Fitting a minibinder to the helical face of RaiA

A tryptophan ringed by arginines and a lysine marks this site on the ribosome-associated translation inhibitor RaiA from a Deltaproteobacteria bacterium. Its partner here is a 94-residue minibinder. All the structures and binding outcomes that follow are computed, and none has been measured.

Target sequence: MAFSIEVRFRDMASSPALEQFVRRWAAKLSRVHDRITHCEVVIDRPHQHQRQGQRVHVRVTLGVPGADVVVSHDQALDGAHEDAYVAVRDAFRAARRQLEQHARSLRDPEPEVVW

Starting binder: DDELIEGFTPEERREFRRLMAEAVDAIERGNIPAVQQLELKLFQLFAARLERRRRENGEDEDDWDAEDDRGIEFMRRLWALLARMVEERRRRRR

In silico complex, binder last:
Amino acid sequence: MAFSIEVRFRDMASSPALEQFVRRWAAKLSRVHDRITHCEVVIDRPHQHQRQGQRVHVRVTLGVPGADVVVSHDQALDGAHEDAYVAVRDAFRAARRQLEQHARSLRDPEPEVVW
Amino acid sequence: DDELIEGFTPEERREFRRLMAEAVDAIERGNIPAVQQLELKLFQLFAARLERRRRENGEDEDDWDAEDDRGIEFMRRLWALLARMVEERRRRRR
């Protein structure tokens, strides 16, 4: 079952290889979590000032029944080319964990608090 | 050590060598869009090998973390090799 994937680069040049890495992650998620309806990934460089070094920010939004799962991750760019890939990996790992927690909540409804 | 191309088919090895040479040329010219496209094509060779290994092993290589780490390591070694090739060319021109 296919779902929509959107990858956006903000305040930085697009990177076709990084986009492909993102799309592979999203495809893996969709194969084990068939309730995902869409995935949006925004990758940006939130700051032009270089006093703290360069950073990359990755936000992953997964549309699922009941609520969106939204995760953000910031990563320092230490000059290594793989740093952006690490940021994507870590953002998706966090998204996977939240997606799994969401699935558990739907399966095991929490008893309502009685006062 | 050519761990980077281990498991490529002979055709993939020829393509890898061609793409690497083109990438060195693009880097020396500062042609950022070309470098980015060549990086994508090199990643696609890695991805094809990965999918082939998964099919051949038929085992639970569904450890997503290991797969991601292999991809990140491939990109790291790729860029390290590119940097060495560019530096070697620069030295020979002197």

The binder meets RaiA with its second and third helices. Helix 2 lies along the target from S14 to R24. Helix 3 covers the target's aromatic F21, W25 and Y85 and sets aspartates against its basic K28, R89, R93 and R96. Every mutation is in the binder, and each variant is made from and compared with the running best, initially the starting design.

Q: What does L40V, in helix 2, do to the design?

A: Computed binding goes down, and the starting design stays. Leucine rests against target P16, A17 and Q20, whereas valine touches only P16 and A17. Both are hydrophobic, so the likely cost is the shorter reach of valine.

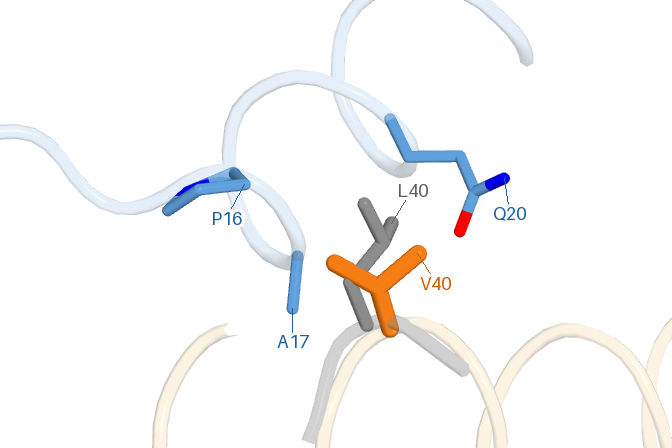
L40V beside target P16, A17 and Q20, with the old side chain gray, the new one orange and target residues blue. Only one of the repeated predictions is pictured each time, with dashes for its possible hydrogen bonds; the text follows the consensus of the predictions, so the two can differ.

Q: How does A47E/D65W fare, with one mutation in each contacting helix?

A: It ranks higher and becomes the running best. A47 only grazes target R24, but glutamate forms a salt bridge with it and a hydrogen bond to target Q20. At position 65, salt bridges to target R93 and R96 give way to a tryptophan lying against target K28, V32 and R96. Lysine and arginine have long hydrocarbon stems, so a basic patch can accommodate a ring as well as an acid. Either mutation could account for the predicted gain, and both are carried forward.

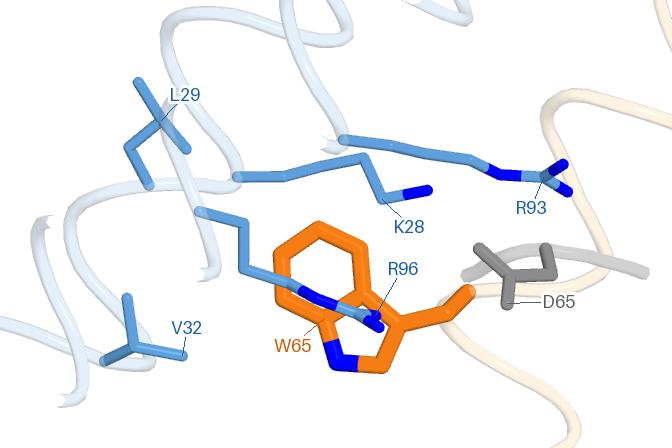
D65W among target K28, L29, V32, R93 and R96.

Q: What follows from F16H/W64E, in helices 1 and 3?

A: The modelled interaction gets weaker, so the pair is dropped. Binder position 16 has no lasting contact with RaiA in either form. E64 keeps the backbone hydrogen bond and packing with target K28 and replaces the ring's contact with target R31 by a salt bridge. However, binder E59 loses its own bridge to R31, so the variant may merely move a charge pair while giving up a broad surface. An effect of F16H on the fold is also possible.

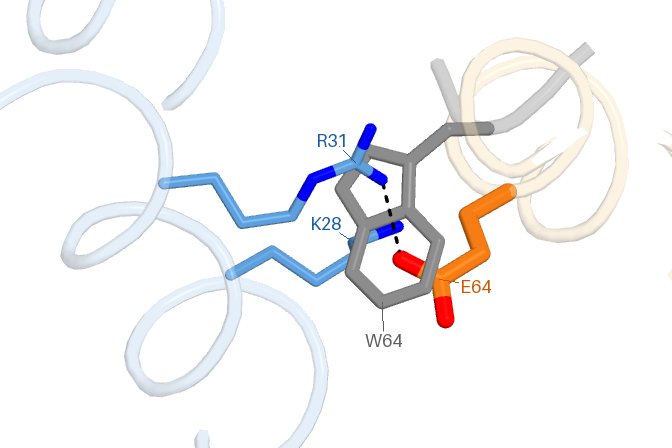
W64E next to target K28 and R31.

Q: What happens when D68A trims a side chain in helix 3?

A: Computed binding is about unchanged, and D68 stays. Alanine still touches target W25 and R89, but lacks the aspartate's contact with target F21 and its salt bridge to target R93. Nearby, binder W64 shifts toward target W25 and binder W65 reaches target F92, which may offset the losses.

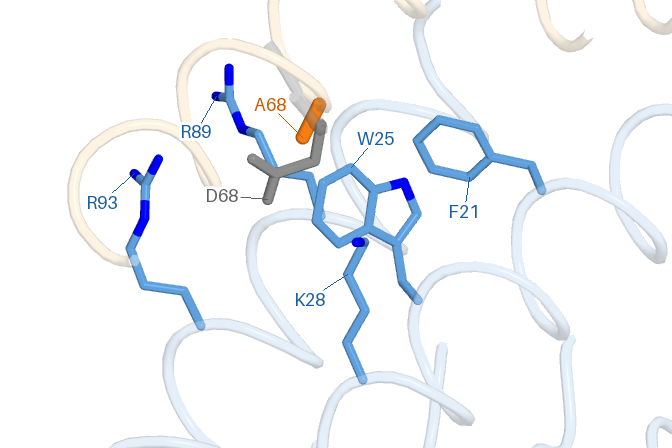
D68A with target F21, W25, K28, R89 and R93.

Q: Where does E67Q/R76Q, which neutralizes opposite charges in helix 3, rank?

A: It ranks lower and is set aside. E67 forms a salt bridge with target R24, which glutamine hardly reaches. Position 76 touches target E82 either way, though glutamine offers that acid no positive charge. Weaker electrostatic attraction at either position could be responsible.

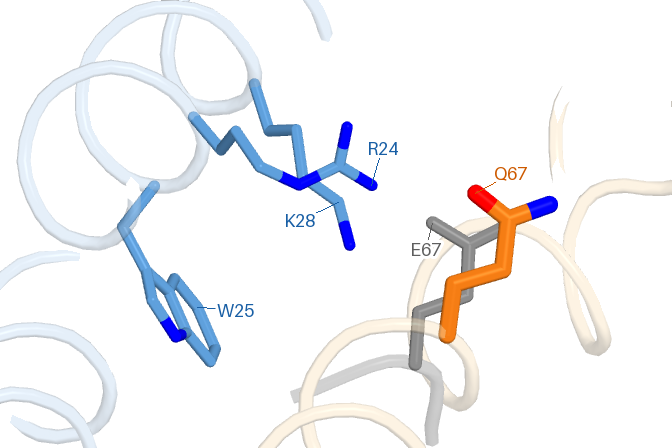
E67Q near target R24, W25 and K28.

Q: What is the effect of W64S/D69Q, both in helix 3?

A: The predicted loss is large, and neither mutation is kept. W64 lies against target K28 and R31, while the small serine only skims target K28 and R96. Q69 gives up the aspartate's salt bridges to target R89 and R93. Removing packing and charge pairing together plausibly explains the size of the drop, though their shares are unknown.

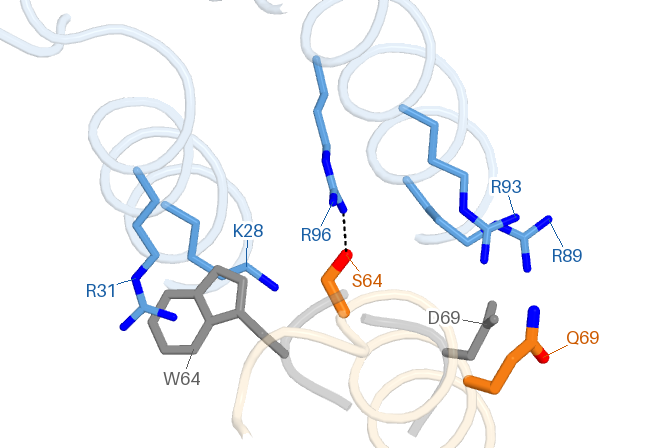
W64S/D69Q with target K28, R31, R89, R93 and R96.

Q: Farther along helix 3, how does M75Y/W79L perform?

A: It ranks far lower and is discarded. In the running best, M75 leans on target Y85 and W79 on target H81. The variant cannot be placed reliably on RaiA, so there are no new contacts to interpret. A rigid ring may not fit where flexible methionine does, or leucine may cover too little, but these are guesses.

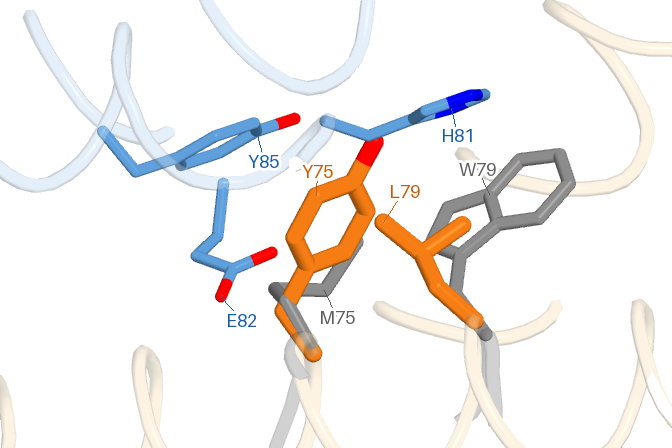
M75Y/W79L alongside target H81, E82 and Y85.

Q: Does an aromatic ring at position 68, through D68F, change the prediction?

A: The ranking holds about level, leaving the running best in place. Phenylalanine keeps the contacts with target F21, W25 and R89 and adds target F92, but cannot bridge to target R93. Together with D68A, this suggests that the position tolerates quite different side chains.

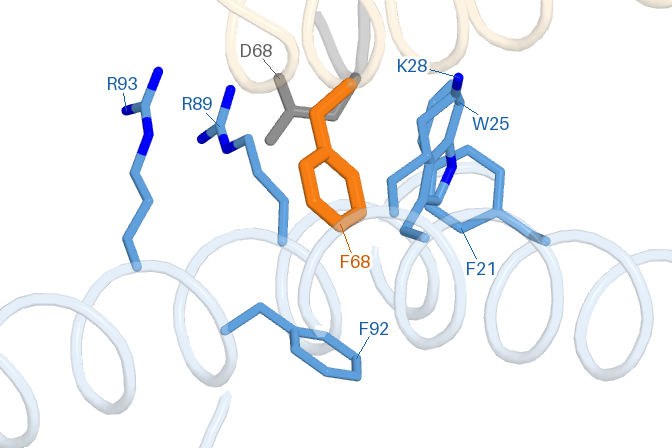
D68F amid target F21, W25, K28, R89, F92 and R93.

Q: What comes of mutating adjacent residues in E67R/D68Y?

A: Computed binding goes down sharply, and the pair is rejected. R67 has no stable target contact where glutamate paired with target R24. Y68 touches target F21 and W25 but no longer R89 or R93. Since position 68 accepts phenylalanine, the charge reversal beside a basic surface is the likelier cause, although tyrosine's hydroxyl could also matter.

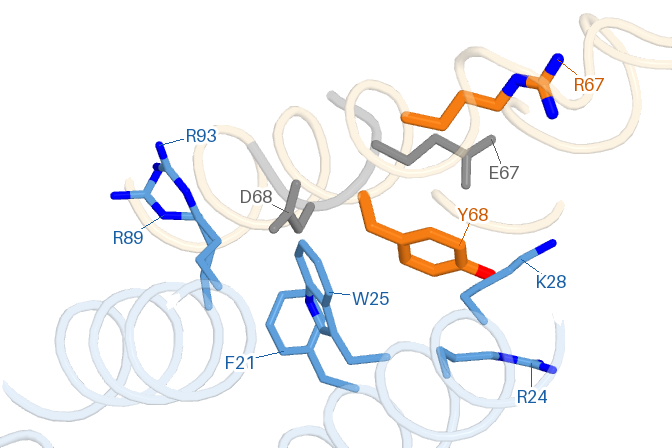
E67R/D68Y with target F21, R24, W25, K28, R89 and R93.

Q: How does the design respond to E47Q, an amide for an acid in helix 2?

A: The mutation is expected to reduce affinity, so E47 remains. Glutamine preserves the hydrogen bond to target Q20 and still touches target R24, but the salt bridge is gone, and binder F43 and M75 lose some packing. As the two side chains are similar in size, the charge itself appears useful.

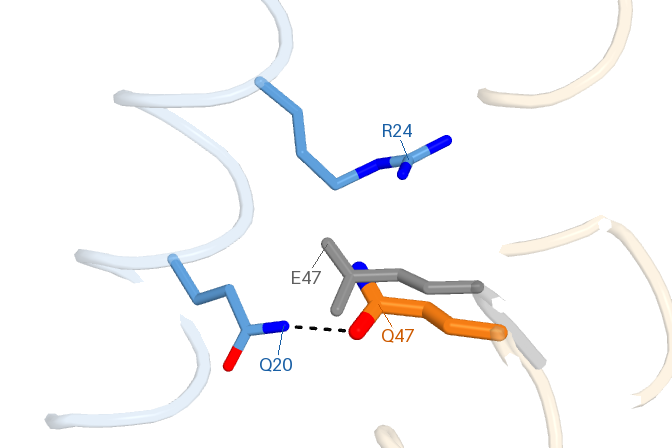
E47Q beside target Q20 and R24.

Q: What does replacing two arginines in R54Q/R76D produce?

A: The result is a predicted loss, and both arginines stay. Q54, in helix 2, removes a positive charge from beside target R24, which in principle should help. D76, however, puts an acid against target E82. That new repulsion may outweigh any relief at position 54.

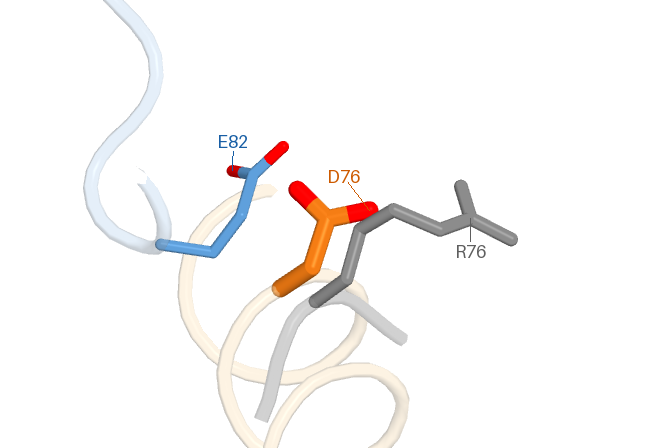
R76D next to target E82.

Q: In the loop between helices 2 and 3, what does E59D do?

A: The modelled interaction stays much the same, and E59 is retained. The shorter acid still forms a salt bridge with target R31, perhaps because a loop can adjust. Binder E67 loses its bridge to target R24 with no evident net cost.

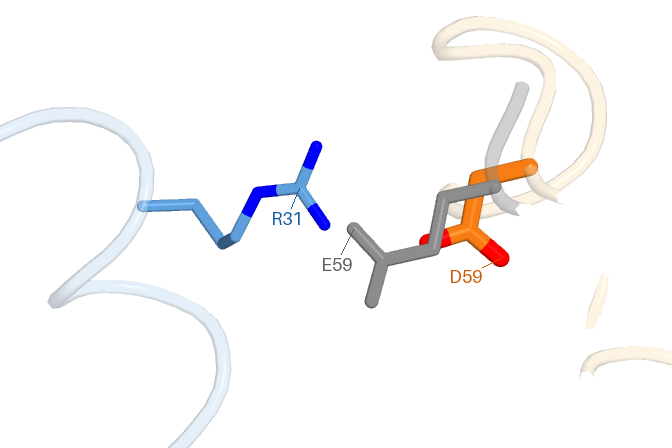
E59D near target R31.

Q: How does E59L/W79T compare with the running best?

A: It ranks lower and is not adopted. Leucine cannot continue the loop's salt bridge to target R31, and threonine scarcely meets target H81, where tryptophan made contact. Binder I72 also slips off target E82. Contacts thin out at both ends of the helix 3 interface, so neither mutation can be singled out.

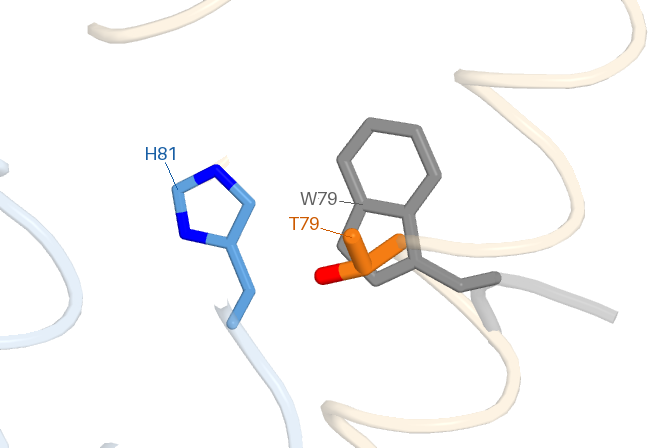
W79T beside target H81.

Q: What happens when G71I places a side chain in the middle of helix 3?

A: The modelled interaction gets much stronger, and this variant becomes the running best. Glycine makes no consistent contact, whereas isoleucine settles against target F21 and R24. Binder F43 also gains target Y85 and binder W64 gains target V32, though some contacts lapse, including the loop's bridge to target R31. Isoleucine probably fills an empty space over the aromatic ring, and replacing glycine may also steady the helix.

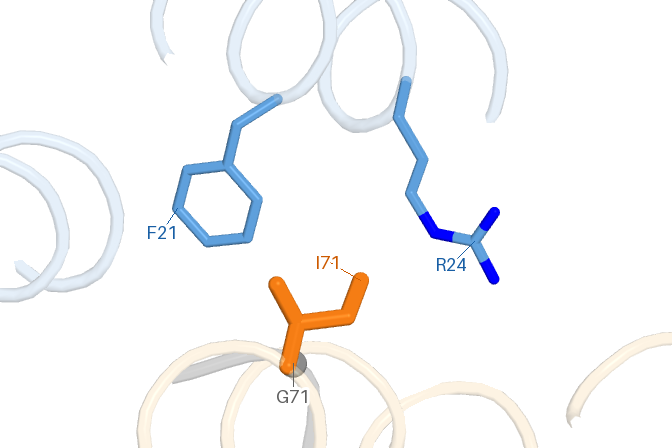
G71I with target F21 and R24.

Q: What is the outcome of Q37H/R76I, in helices 2 and 3?

A: Computed binding goes down, so neither mutation survives. Q37 only brushes target P16, and histidine makes no regular contact. I76 still touches target E82, but without a complementary charge, while binder D68 swings from target R89 and R93 toward R24 and K28. The missing charge at 76 fits the earlier variants, though it is again one of two changes.

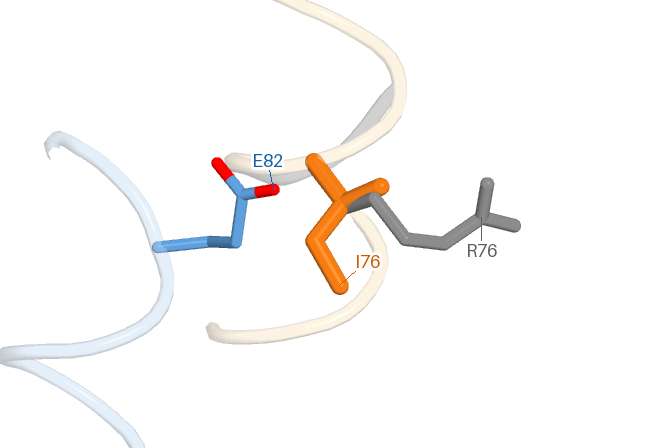
R76I alongside target E82.

Q: Does R53E, a charge reversal in helix 2, move the ranking?

A: There is no appreciable change, and R53 stays. Neither side chain holds a contact with RaiA. Adding an acid opposite a basic target seems to do little when no partner is within reach.

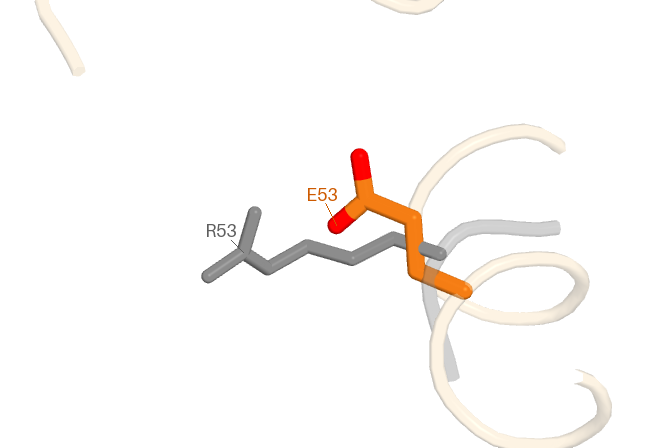
R53E, with no target residue close enough to be drawn.

Q: How does I72Y, in helix 3, turn out?

A: It is expected to reduce affinity greatly, and isoleucine is kept. I72 nestles among target F21, E82, Y85, V86 and R89, of which tyrosine retains only Y85 and V86. Binder L40, F43 and W64 lose contacts too. The longer ring with its polar tip probably fits this hollow poorly and disturbs how both helices sit.

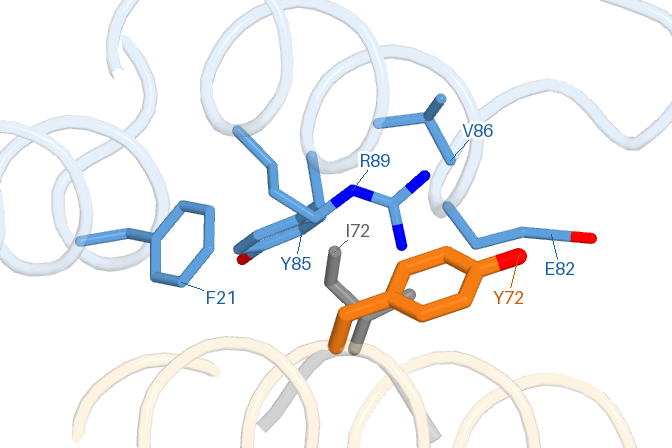
I72Y among target F21, E82, Y85, V86 and R89.

Q: What does R53E/R77L give, adding a helix 3 mutation to the earlier reversal?

A: It brings neither a clear predicted gain nor a loss, and the running best stands. Neither position engages RaiA before or after, consistent with both lying outside the interface.

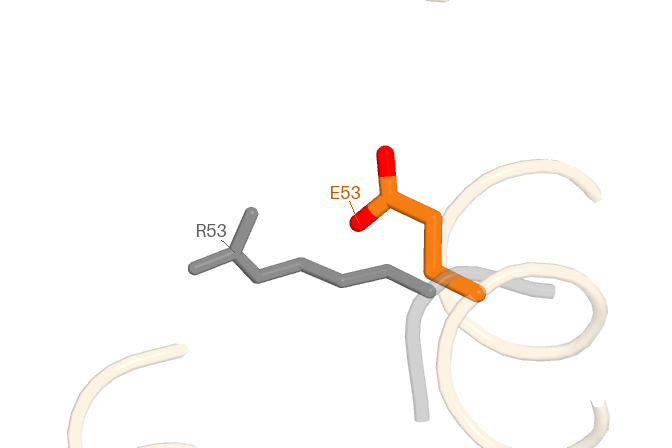
R53E, shown without target residues because none lies near enough.

Q: How do the conservative swaps of F43Y/R76K fare?

A: The variant ranks about the same and is not taken up. In helix 2, Y43 keeps the phenylalanine's contacts with target Q20 and F21 but drops A17 and Y85. K76 touches target E82 as arginine does. Preserving a ring at 43 and a positive charge at 76 may be enough.

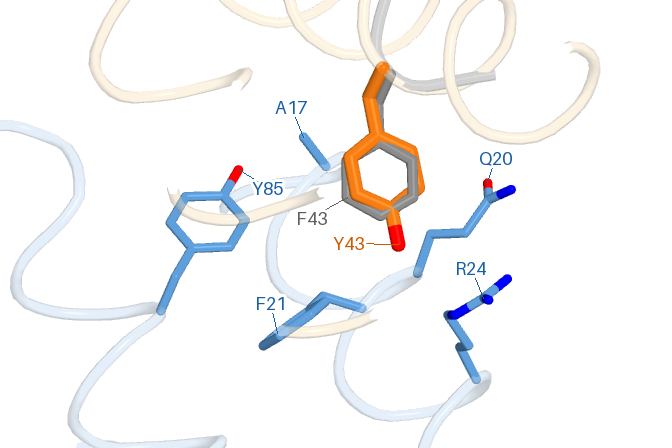
F43Y with target A17, Q20, F21, R24 and Y85.

The best design overall is A47E/D65W/G71I. It ranks far higher than the start, and its interface is predicted with confidence.

Final binder: DDELIEGFTPEERREFRRLMAEAVDAIERGNIPAVQQLELKLFQLFEARLERRRRENGEDEDDWWAEDDRIIEFMRRLWALLARMVEERRRRRR

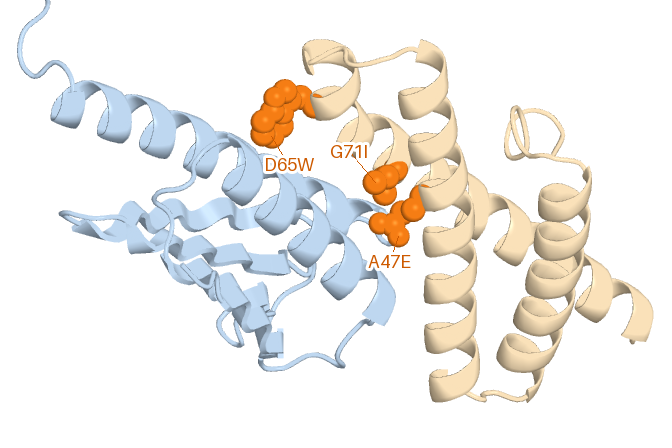
The whole final complex, with the target pale blue, the binder pale orange and the side chains of A47E/D65W/G71I as orange spheres.

The predictions favor a hydrophobic center over target F21 and Y85. Isoleucines at binder positions 71 and 72 have the clearest support, flanked by an aromatic ring at 43 and a leucine at 40 long enough to reach target Q20. Binder W64 and W65 cover the region around target K28 and V32, while binder M75 and W79 meet target Y85 and H81, although the evidence for these comes only from paired mutations.

Around that center, the predictions favor matched charges: binder E47 and E67 toward target R24, binder D69 toward target R89 and R93, and arginine or lysine at 76 beside target E82. Of these, only E47 is tested alone. Binder positions 53, 68 and 77 appear tolerant, and 59 accepts either acid. The changes to avoid are tyrosine at 72, a return to glycine at 71, valine at 40 and a neutralized 47, and probably also smaller residues at 64 or 79 and any new charge facing one of the same sign.